Antibody mutations against a thioredoxin domain-containing protein

The target is a thioredoxin domain-containing protein from Nitrospirota: MPGIVEDVRDENYKEFTDAPASIVAYGLATCEPCKTYDPILEEIAAKFPDVKVGKAKMHIPGRCREIKKSHTFETYPTTHFFANGTLLLTREGVMEPAELAALISDHLIK

The starting antibody Fv, numbered sequentially along its heavy and light chains, is: VH: QVQLQQSGADLVRPGASVKLSCTASGFTLADYAIHWVKQRPEQGLEWIGRIAIYLGNIKYAPKFQDKATLTADTSSNTAYLQLSSLTSEDTAVYYCGRSGQFDSWGQGTTLTVSS VL: DIVMTQSQKLMSTSVGDRVSITCKASQIIDSLLAWYQQKPGQSPKPLIYLASSRLTGVPDRFTGSGSGTDFTLTINNVQSDDLADYFCLQLFQFPRTFGAGTKLELK

Modelled complex:
């Protein structure tokens, strides 16, 4: 839904990333930086209604099995930026809100 | 700490070309977009364009498409703005900035075009 | 191109006052607006991103508000150090466009 952080999992991953503009943050329950990132993602989703913002909970059994076959992450959180199904950019770690907003504005808005 | 250091003031003749530099420290140039703006008294700030090395991508404002050329050298962590066929209208202060939000600005380079 | 209009070119105020500087976009730009401060002879300094969010180190007397087309930078308890030009930037589409600026001066 526009303006909120959506749960991304195997069942919706392709549809989600096929959108004109989307970002997916990958996280784990035991990842303390991921908890710091959650409110940042919420702010970004609210401020960019035309960009789909999602979070993939990689720790939940069976939820992201196919996603894990496609992507190997050494660092959490990791953020993917997609345009029309094409992965444009990968960023590791927590991004501050201004940095995340700048990347979205430069590459995903228009 | 993030810094953008620009080349010093330049005085050039009409018809010449000039290449202005913007050297990044505290971050890797290839990971960020570098934007350029022109500032003249009474005309304010005009966005020239931006270079995003990580995507191999450059965008120009239409009015600067035949005037400006943006390049970068990742080995020296430096972005460049080349201005061609200089006229008095190109006399301005030129800034580089990191990211579309300009979360960091260079100190500016004053270019004077005078016969 | 999106035109960013700052209707006040010059505003005079006193220390301790509250000042509101406006910026209007020629089309809806959601919240994709930033505010900058520029003092004479200096490069601009970022204040606000995404219409209402302060950058780290910016005093909380600076607040941004608005969305859509109408945006406001409010300076509460104006200080003598706030003497500067203030301008907005839209980040909704290329080319990026700036407001012409509002000069704030103290009596």
């Amino acid at each position: 839904m526009p303006g909120i952080v959506e749960d991304v999992r195997d069942e919706n991953y392709k549809e989600f990333t096929d959108a004109p503009a989307s970002i997916v943050a990958y996280g784990l329950a035991t990842c303390e930086p991921c908890k710091t990132y959650d409110p940042i993602l919420e702010e970004i989703a609210a401020k960019f209604p035309d960009v789909k913002v999602g979070k993939a909970k990689m720790h939940i059994p069976g939820r992201c099995r196919e996603i894990k076959k496609s992507h190997t992450f050494e660092t959490y959180p990791t953020t993917h930026f997609f345009a029309n199904g094409t992965l444009l950019l990968t960023r590791e770690g927590v991004m501050e809100p201004a940095e995340l907003a700048a990347l979205i504005s430069d590459h995903l808005i228009k | 700490q993030v810094q953008l250091q620009q080349s010093g003031a330049d005085l050039v003749r009409p018809g010449a070309s000039v290449k202005l530099s913007c050297t990044a420290s505290g971050f890797t140039l290839a990971d960020y977009a570098i934007h350029w703006v022109k500032q003249r008294p009474e005309q304010g700030l005009e966005w020239i364009g931006r270079i995003a090395i990580y995507l191999g991508n450059i965008k120009y404002a239409p009015k600067f498409q035949d005037k400006a050329t943006l390049t970068a050298d990742t080995s020296s962590n430096t972005a460049y703005l080349q201005l061609s066929s200089l006229t008095s209208e190109d006399t301005a202060v030129y800034y580089c900035g990191r990211s579309g939000q300009f979360d960091s600005w260079g100190q500016g380079t004053t270019l004077t075009v005078s016969s | 191109d999106i035109v960013m209009t700052q209707s006040q070119k010059l505003m005079s105020t006193s220390v301790g006052d509250r000042v509101s500087i406006t910026c209007k976009a020629s089309q809806i730009i959601d919240s994709l607006l930033a505010w900058y401060q520029q003092k004479p002879g200096q490069s601009p300094k970022p204040l606000i991103y995404l219409a209402s969010s302060r950058l780290t180190g910016v005093p909380d007397r600076f607040t941004g508000s608005g969305s859509g087309t109408d945006f406001t930078l409010t300076i509460n308890n104006v200080q003598s150090d706030d003497l500067a030009d203030y301008f907005c930037l839209q980040l909704f589409q290329f080319p990026r466009t700036f407001g012409a600026g509002t000069k704030l001066e103290l009596k």

Every structure and effect on binding described here is a computed estimate, presumably reasonable but never measured.

1. Q: With the starting antibody as the template, what do heavy D31Y and S99Y with light Y49L and L91I do?
A: The mutant ranks far lower and is dropped. In the template, heavy D31 makes a backbone hydrogen bond to target R91, and light Y49 rests against target P97 and A98. The mutant cannot be placed reliably, so the cause is unclear.

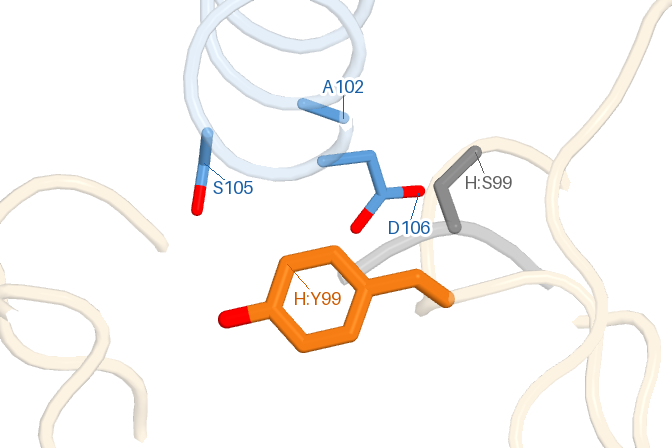
Heavy S99Y near target A102, S105 and D106, with the old side chain gray, the new one orange and target residues blue. Throughout, dashed lines are the polar contacts of just the one model drawn; the text goes by what most predictions agree on, which may be fewer bonds.

2. Q: How do heavy L55I, Q101Y and F102L with light F92Y fare?
A: The ranking hardly moves, and the template stays. Heavy I55 keeps contact with target H107, and heavy Y101 reaches target A101 as well as A102. Heavy 102 has no lasting contact either way, while light Y92 only grazes target I109 and K110.

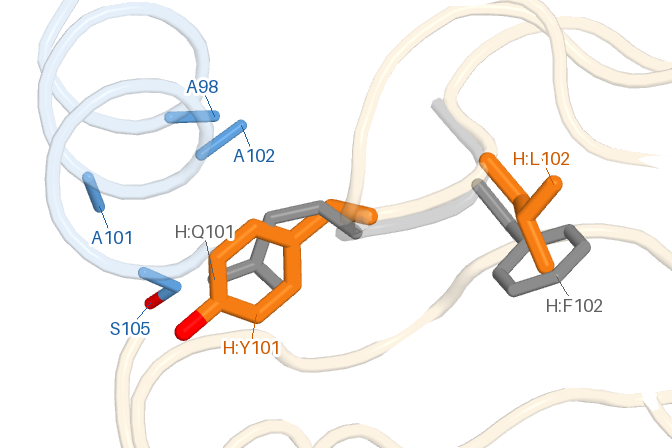
Heavy Q101Y and F102L beside target A98, A101, A102 and S105.

3. Q: What follows from heavy Y32R and light L32I?
A: This mutant ranks higher and becomes the template. Heavy R32 keeps the tyrosine's contact with target E99 and adds a salt bridge. Light I32 meets target F48 and I109 as leucine does, so the new charge pair is the likelier cause, though it is not tested alone.

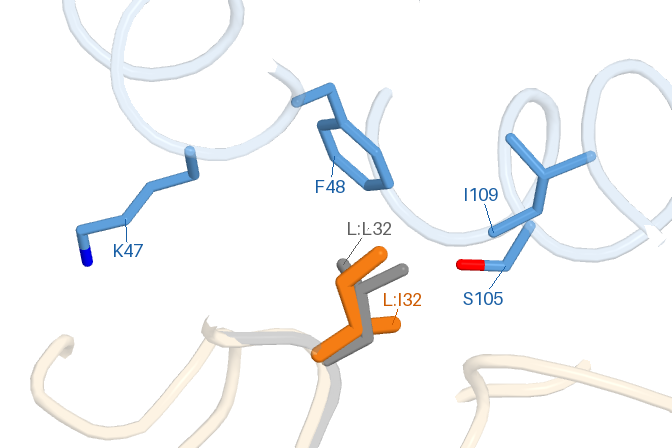
Light L32I among target K47, F48, S105 and I109.

4. Q: What about heavy H35N and Y54V?
A: The pair ranks far lower and is discarded. Heavy H35's hydrogen bond and light R96's salt bridge to target D106 both disappear. Heavy Y54 lies against target L89 and H107 and hydrogen-bonds to the histidine, whereas the small, nonpolar valine meets only target L88.

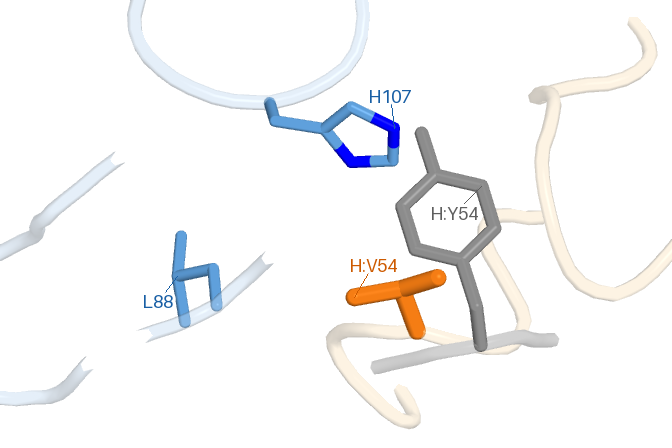
Heavy Y54V near target L88 and H107, with the old binder overlaid on the new pose.

5. Q: Where do heavy D31W and R32N with light Y49H and L91W rank?
A: Far lower, so the template holds. No dependable pose emerges to explain it, although neutral asparagine cannot replace heavy R32's salt bridge to target E99.

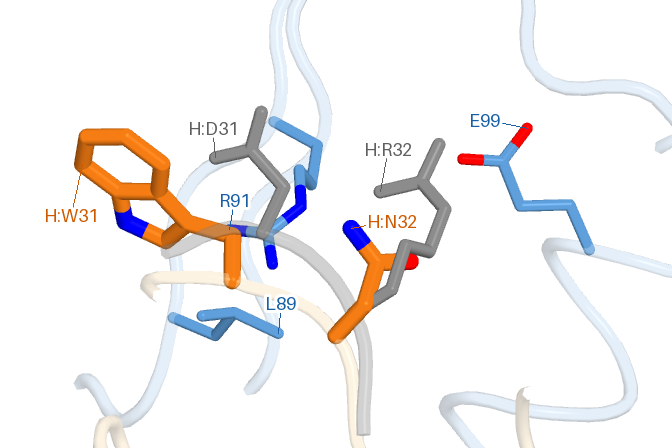
Heavy D31W and R32N near target L89, R91 and E99, overlaid on the template's pose.

6. Q: What happens with heavy L55F and light I32Y?
A: The mutant ranks far lower and is set aside. Its placement is uncertain. The rings may be too bulky where heavy L55 meets target H107 or light I32 meets target F48 and I109.

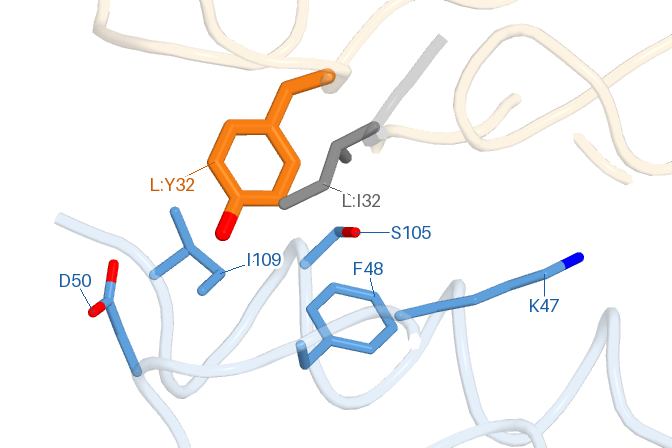
Light I32Y beside target F48, D50 and I109.

7. Q: How do heavy R50G and A52V compare with the template?
A: They rank far lower and are not kept. Heavy V52 sits more fully against target H107, but glycine forfeits heavy R50's hydrogen bond to the target D106 backbone, a loss that plausibly outweighs the added packing.

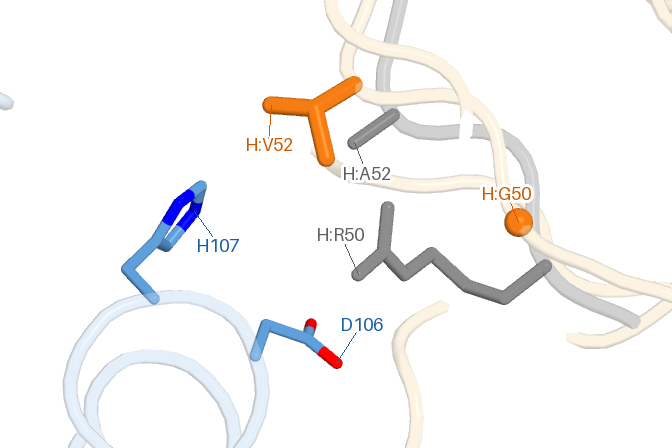
Heavy R50G and A52V beside target D106 and H107.

8. Q: What is the effect of heavy D31K and light D30W?
A: Ranking higher, this mutant becomes the template. Light D30 touches target P49 but sits close to the like charge of target D50. Tryptophan removes that charge and spreads across target F48, P49, D50 and I109. This probably helps, though heavy K31, which retains the backbone bond to target R91, may contribute.

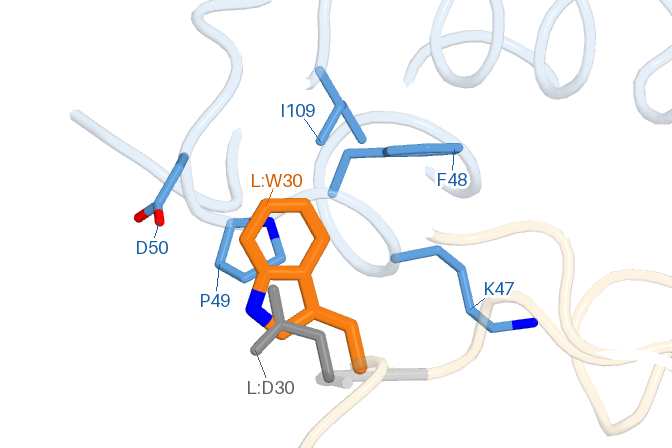
Light D30W beside target F48, P49, D50 and I109.

9. Q: What comes of heavy L55S with light I32D, S53R and F94N?
A: The result ranks far lower, leaving the template in place. Its pose is unresolved. Polar residues replace the hydrophobic partners of target L89, H107, F48 and D106, which may undermine packing.

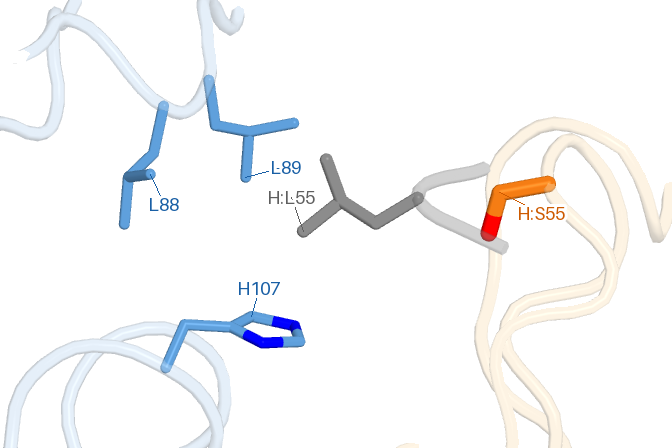
Heavy L55S near target L88, L89 and H107, overlaid on the template's pose.

10. Q: How do heavy Y54W, L55F, G100L and D103E fare?
A: They rank far lower and are dropped. Heavy W54 bonds to the target L88 backbone instead of H107, and heavy F55 also shifts to target L88. Heavy G100's backbone bond to target E99 goes, and light W30 loses target F48, D50 and I109, suggesting that the added bulk displaces the antibody.

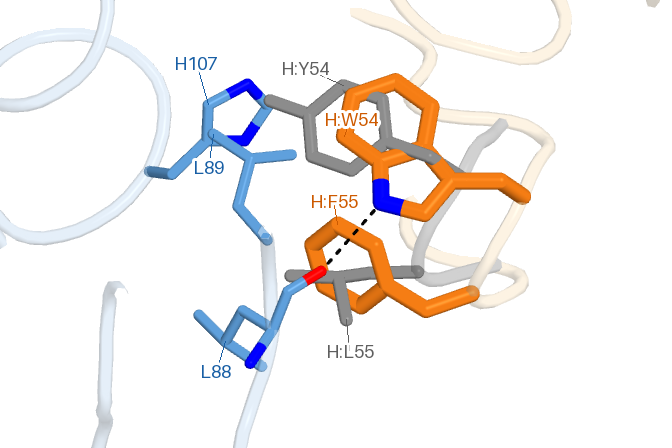
Heavy Y54W and L55F near target L88, L89 and H107, with the old binder overlaid on the new pose.

11. Q: And heavy Y54F and G100D with light S31A and F94G?
A: This combination ranks far lower, so the template stands. No trustworthy pose is available. Heavy F54 lacks the hydroxyl that presumably bonds to target H107, and light G94 has no ring to lay against target D106, but neither can be singled out.

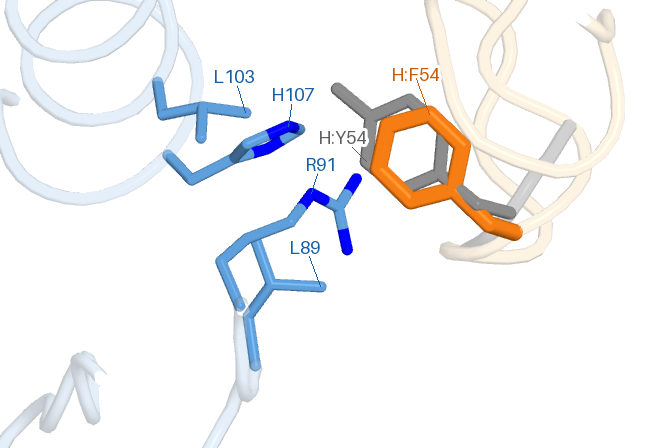
Heavy Y54F near target L89, L103 and H107, overlaid on the template's pose.

12. Q: What do heavy L55I and light W30Y do?
A: The mutant ranks lower and is passed over. Heavy I55 keeps target H107 but loses L89, while light Y30 keeps target P49 and D50 but loses F48 and I109. Heavy R50's salt bridge to target D106 also goes, so several losses may add up.

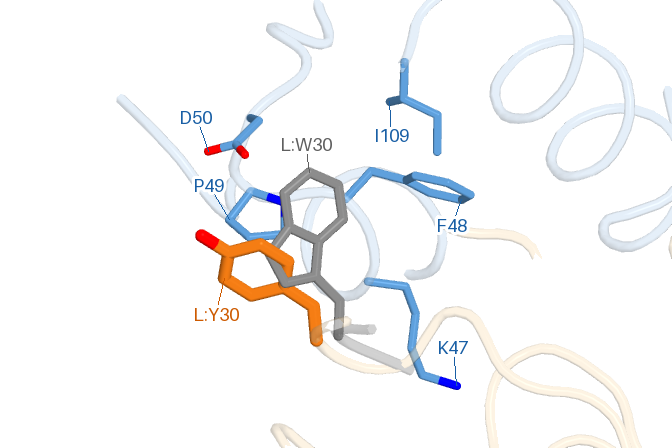
Light W30Y beside target F48, P49, D50 and I109.

13. Q: Where does heavy Q101F with light W30Y, L91F and F92Y rank?
A: Higher, and all four mutations enter the template. Heavy F101 settles against target A98 and A102, which glutamine only brushes. Light F91 adds packing to its backbone bond with target S105, and light Y92 trades target I109 for a hydrogen bond to D50. These gains seem to outweigh light Y30's smaller footprint and the loss of heavy R32's and R50's salt bridges.

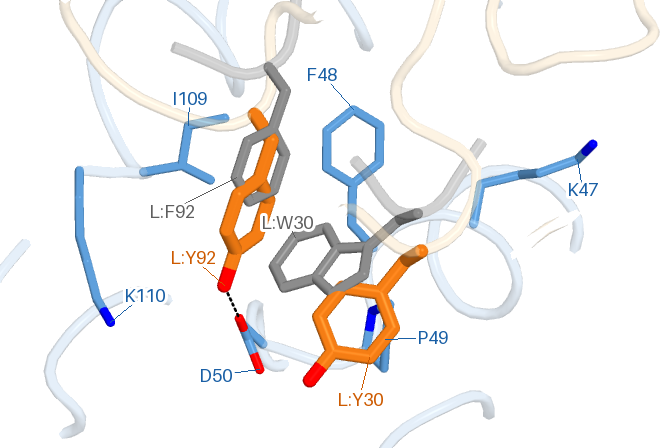
Light W30Y and F92Y near target F48, P49, D50 and I109.

14. Q: What about heavy K31I and Y54N with light I32L and Y92R?
A: These rank far lower and are discarded. Light R92 pairs with target D50 but approaches the positive target K110. Heavy N54 bonds to target H107 without the ring's packing, heavy I31 leaves target R91, and heavy R32 loses target E99, suggesting that the heavy chain slips.

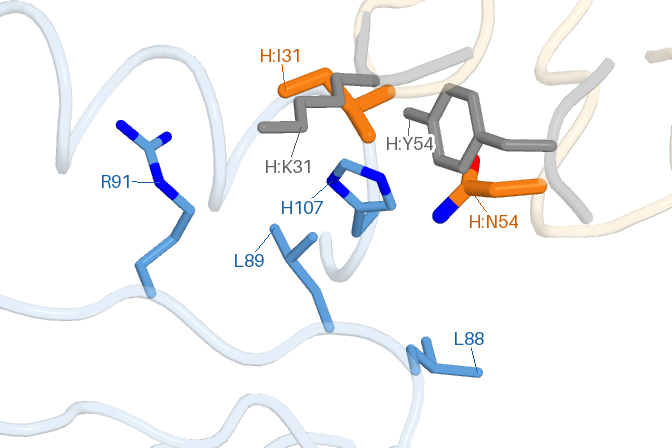
Heavy Y54N and K31I near target L89, R91 and H107, with the old binder overlaid on the new pose.

15. Q: How do light L50I and F94Y compare?
A: They rank about level with the template, which stays. Light I50 keeps target K47 and F48 while exchanging A101 for E43. Light Y94 adds a hydrogen bond to the target D106 backbone, but heavy R50 stops packing there, so the changes may cancel.

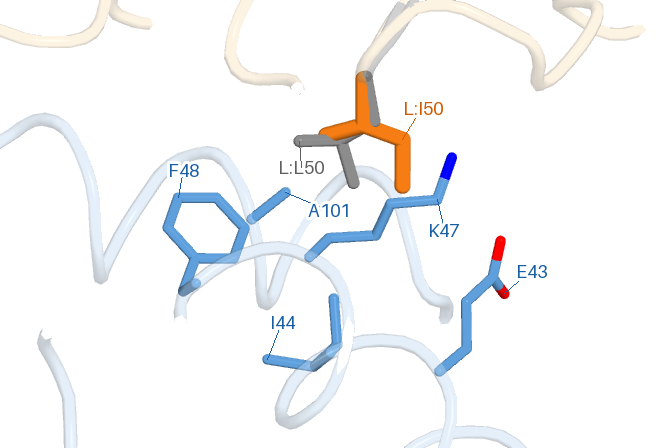
Light L50I among target E43, K47, F48 and A101.

16. Q: What follows from heavy H35F and S99N?
A: The mutant ranks far lower and is not kept. Phenylalanine cannot make heavy H35's hydrogen bond to target D106, and heavy N99 only skims target A102, where serine sits snugly. Mutant 4 also loses that bond, which hints that it matters.

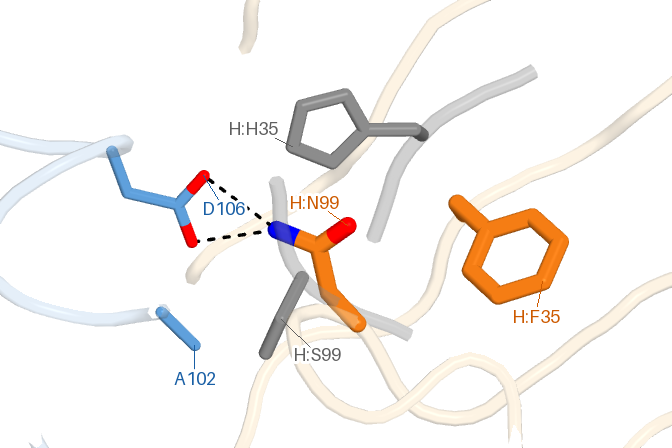
Heavy S99N and H35F beside target A102 and D106.

17. Q: What happens with heavy K31P and light L50F?
A: The pair ranks far lower, and the template holds. Light F50 keeps leucine's contacts and adds target I44. However, heavy P31 moves its backbone bond from target R91 to H107, heavy R32 loses target E99, and heavy Y54 loses its bond to target H107. This rearrangement is the likelier cause.

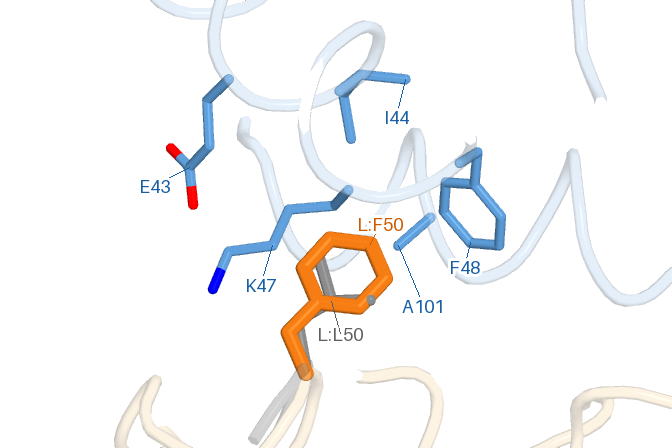
Light L50F among target I44, K47, F48 and A101.

The best design is mutant 13, which ranks far higher than the start and has a confidently predicted interface. It carries heavy D31K, Y32R and Q101F with light D30Y, L32I, L91F and F92Y: VH: QVQLQQSGADLVRPGASVKLSCTASGFTLAKRAIHWVKQRPEQGLEWIGRIAIYLGNIKYAPKFQDKATLTADTSSNTAYLQLSSLTSEDTAVYYCGRSGFFDSWGQGTTLTVSS VL: DIVMTQSQKLMSTSVGDRVSITCKASQIIYSILAWYQQKPGQSPKPLIYLASSRLTGVPDRFTGSGSGTDFTLTINNVQSDDLADYFCLQFYQFPRTFGAGTKLELK

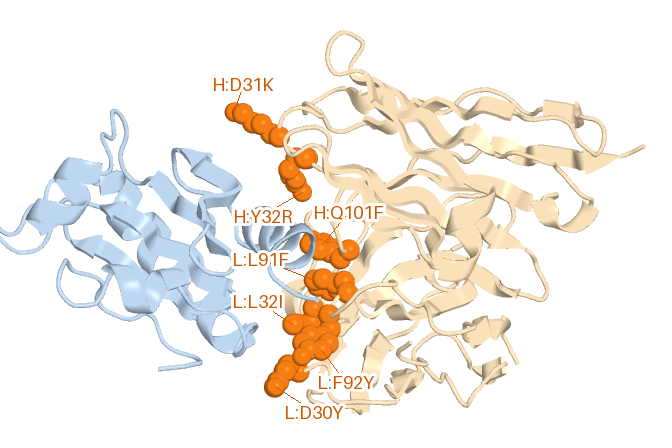
The final complex, with the target pale blue, the antibody pale orange and side chains that differ from the start as orange spheres.

What the target wants has to be inferred, since no mutation is tested alone. Around target D106 and H107, the predictions favor hydrogen bonds from heavy H35, R50 and Y54, with heavy Y54 and L55 covering target L89 and H107 and an aromatic light 94 against target D106 and K110. They also favor arginine at heavy 32 beside target E99, and a heavy 31 that keeps its backbone bond to target R91.

On target F48, P49 and D50, the predictions favor an aromatic light 30, with aliphatic side chains at light 32 and 50 and a hydrogen-bonding tyrosine at light 92. Phenylalanines appear to suit heavy 101, over target A98 and A102, and light 91, against target S105.

The predictions disfavor an acid near target D50, large or charged replacements at light 32, and combinations that replace heavy H35, R50, Y54, S99 or G100.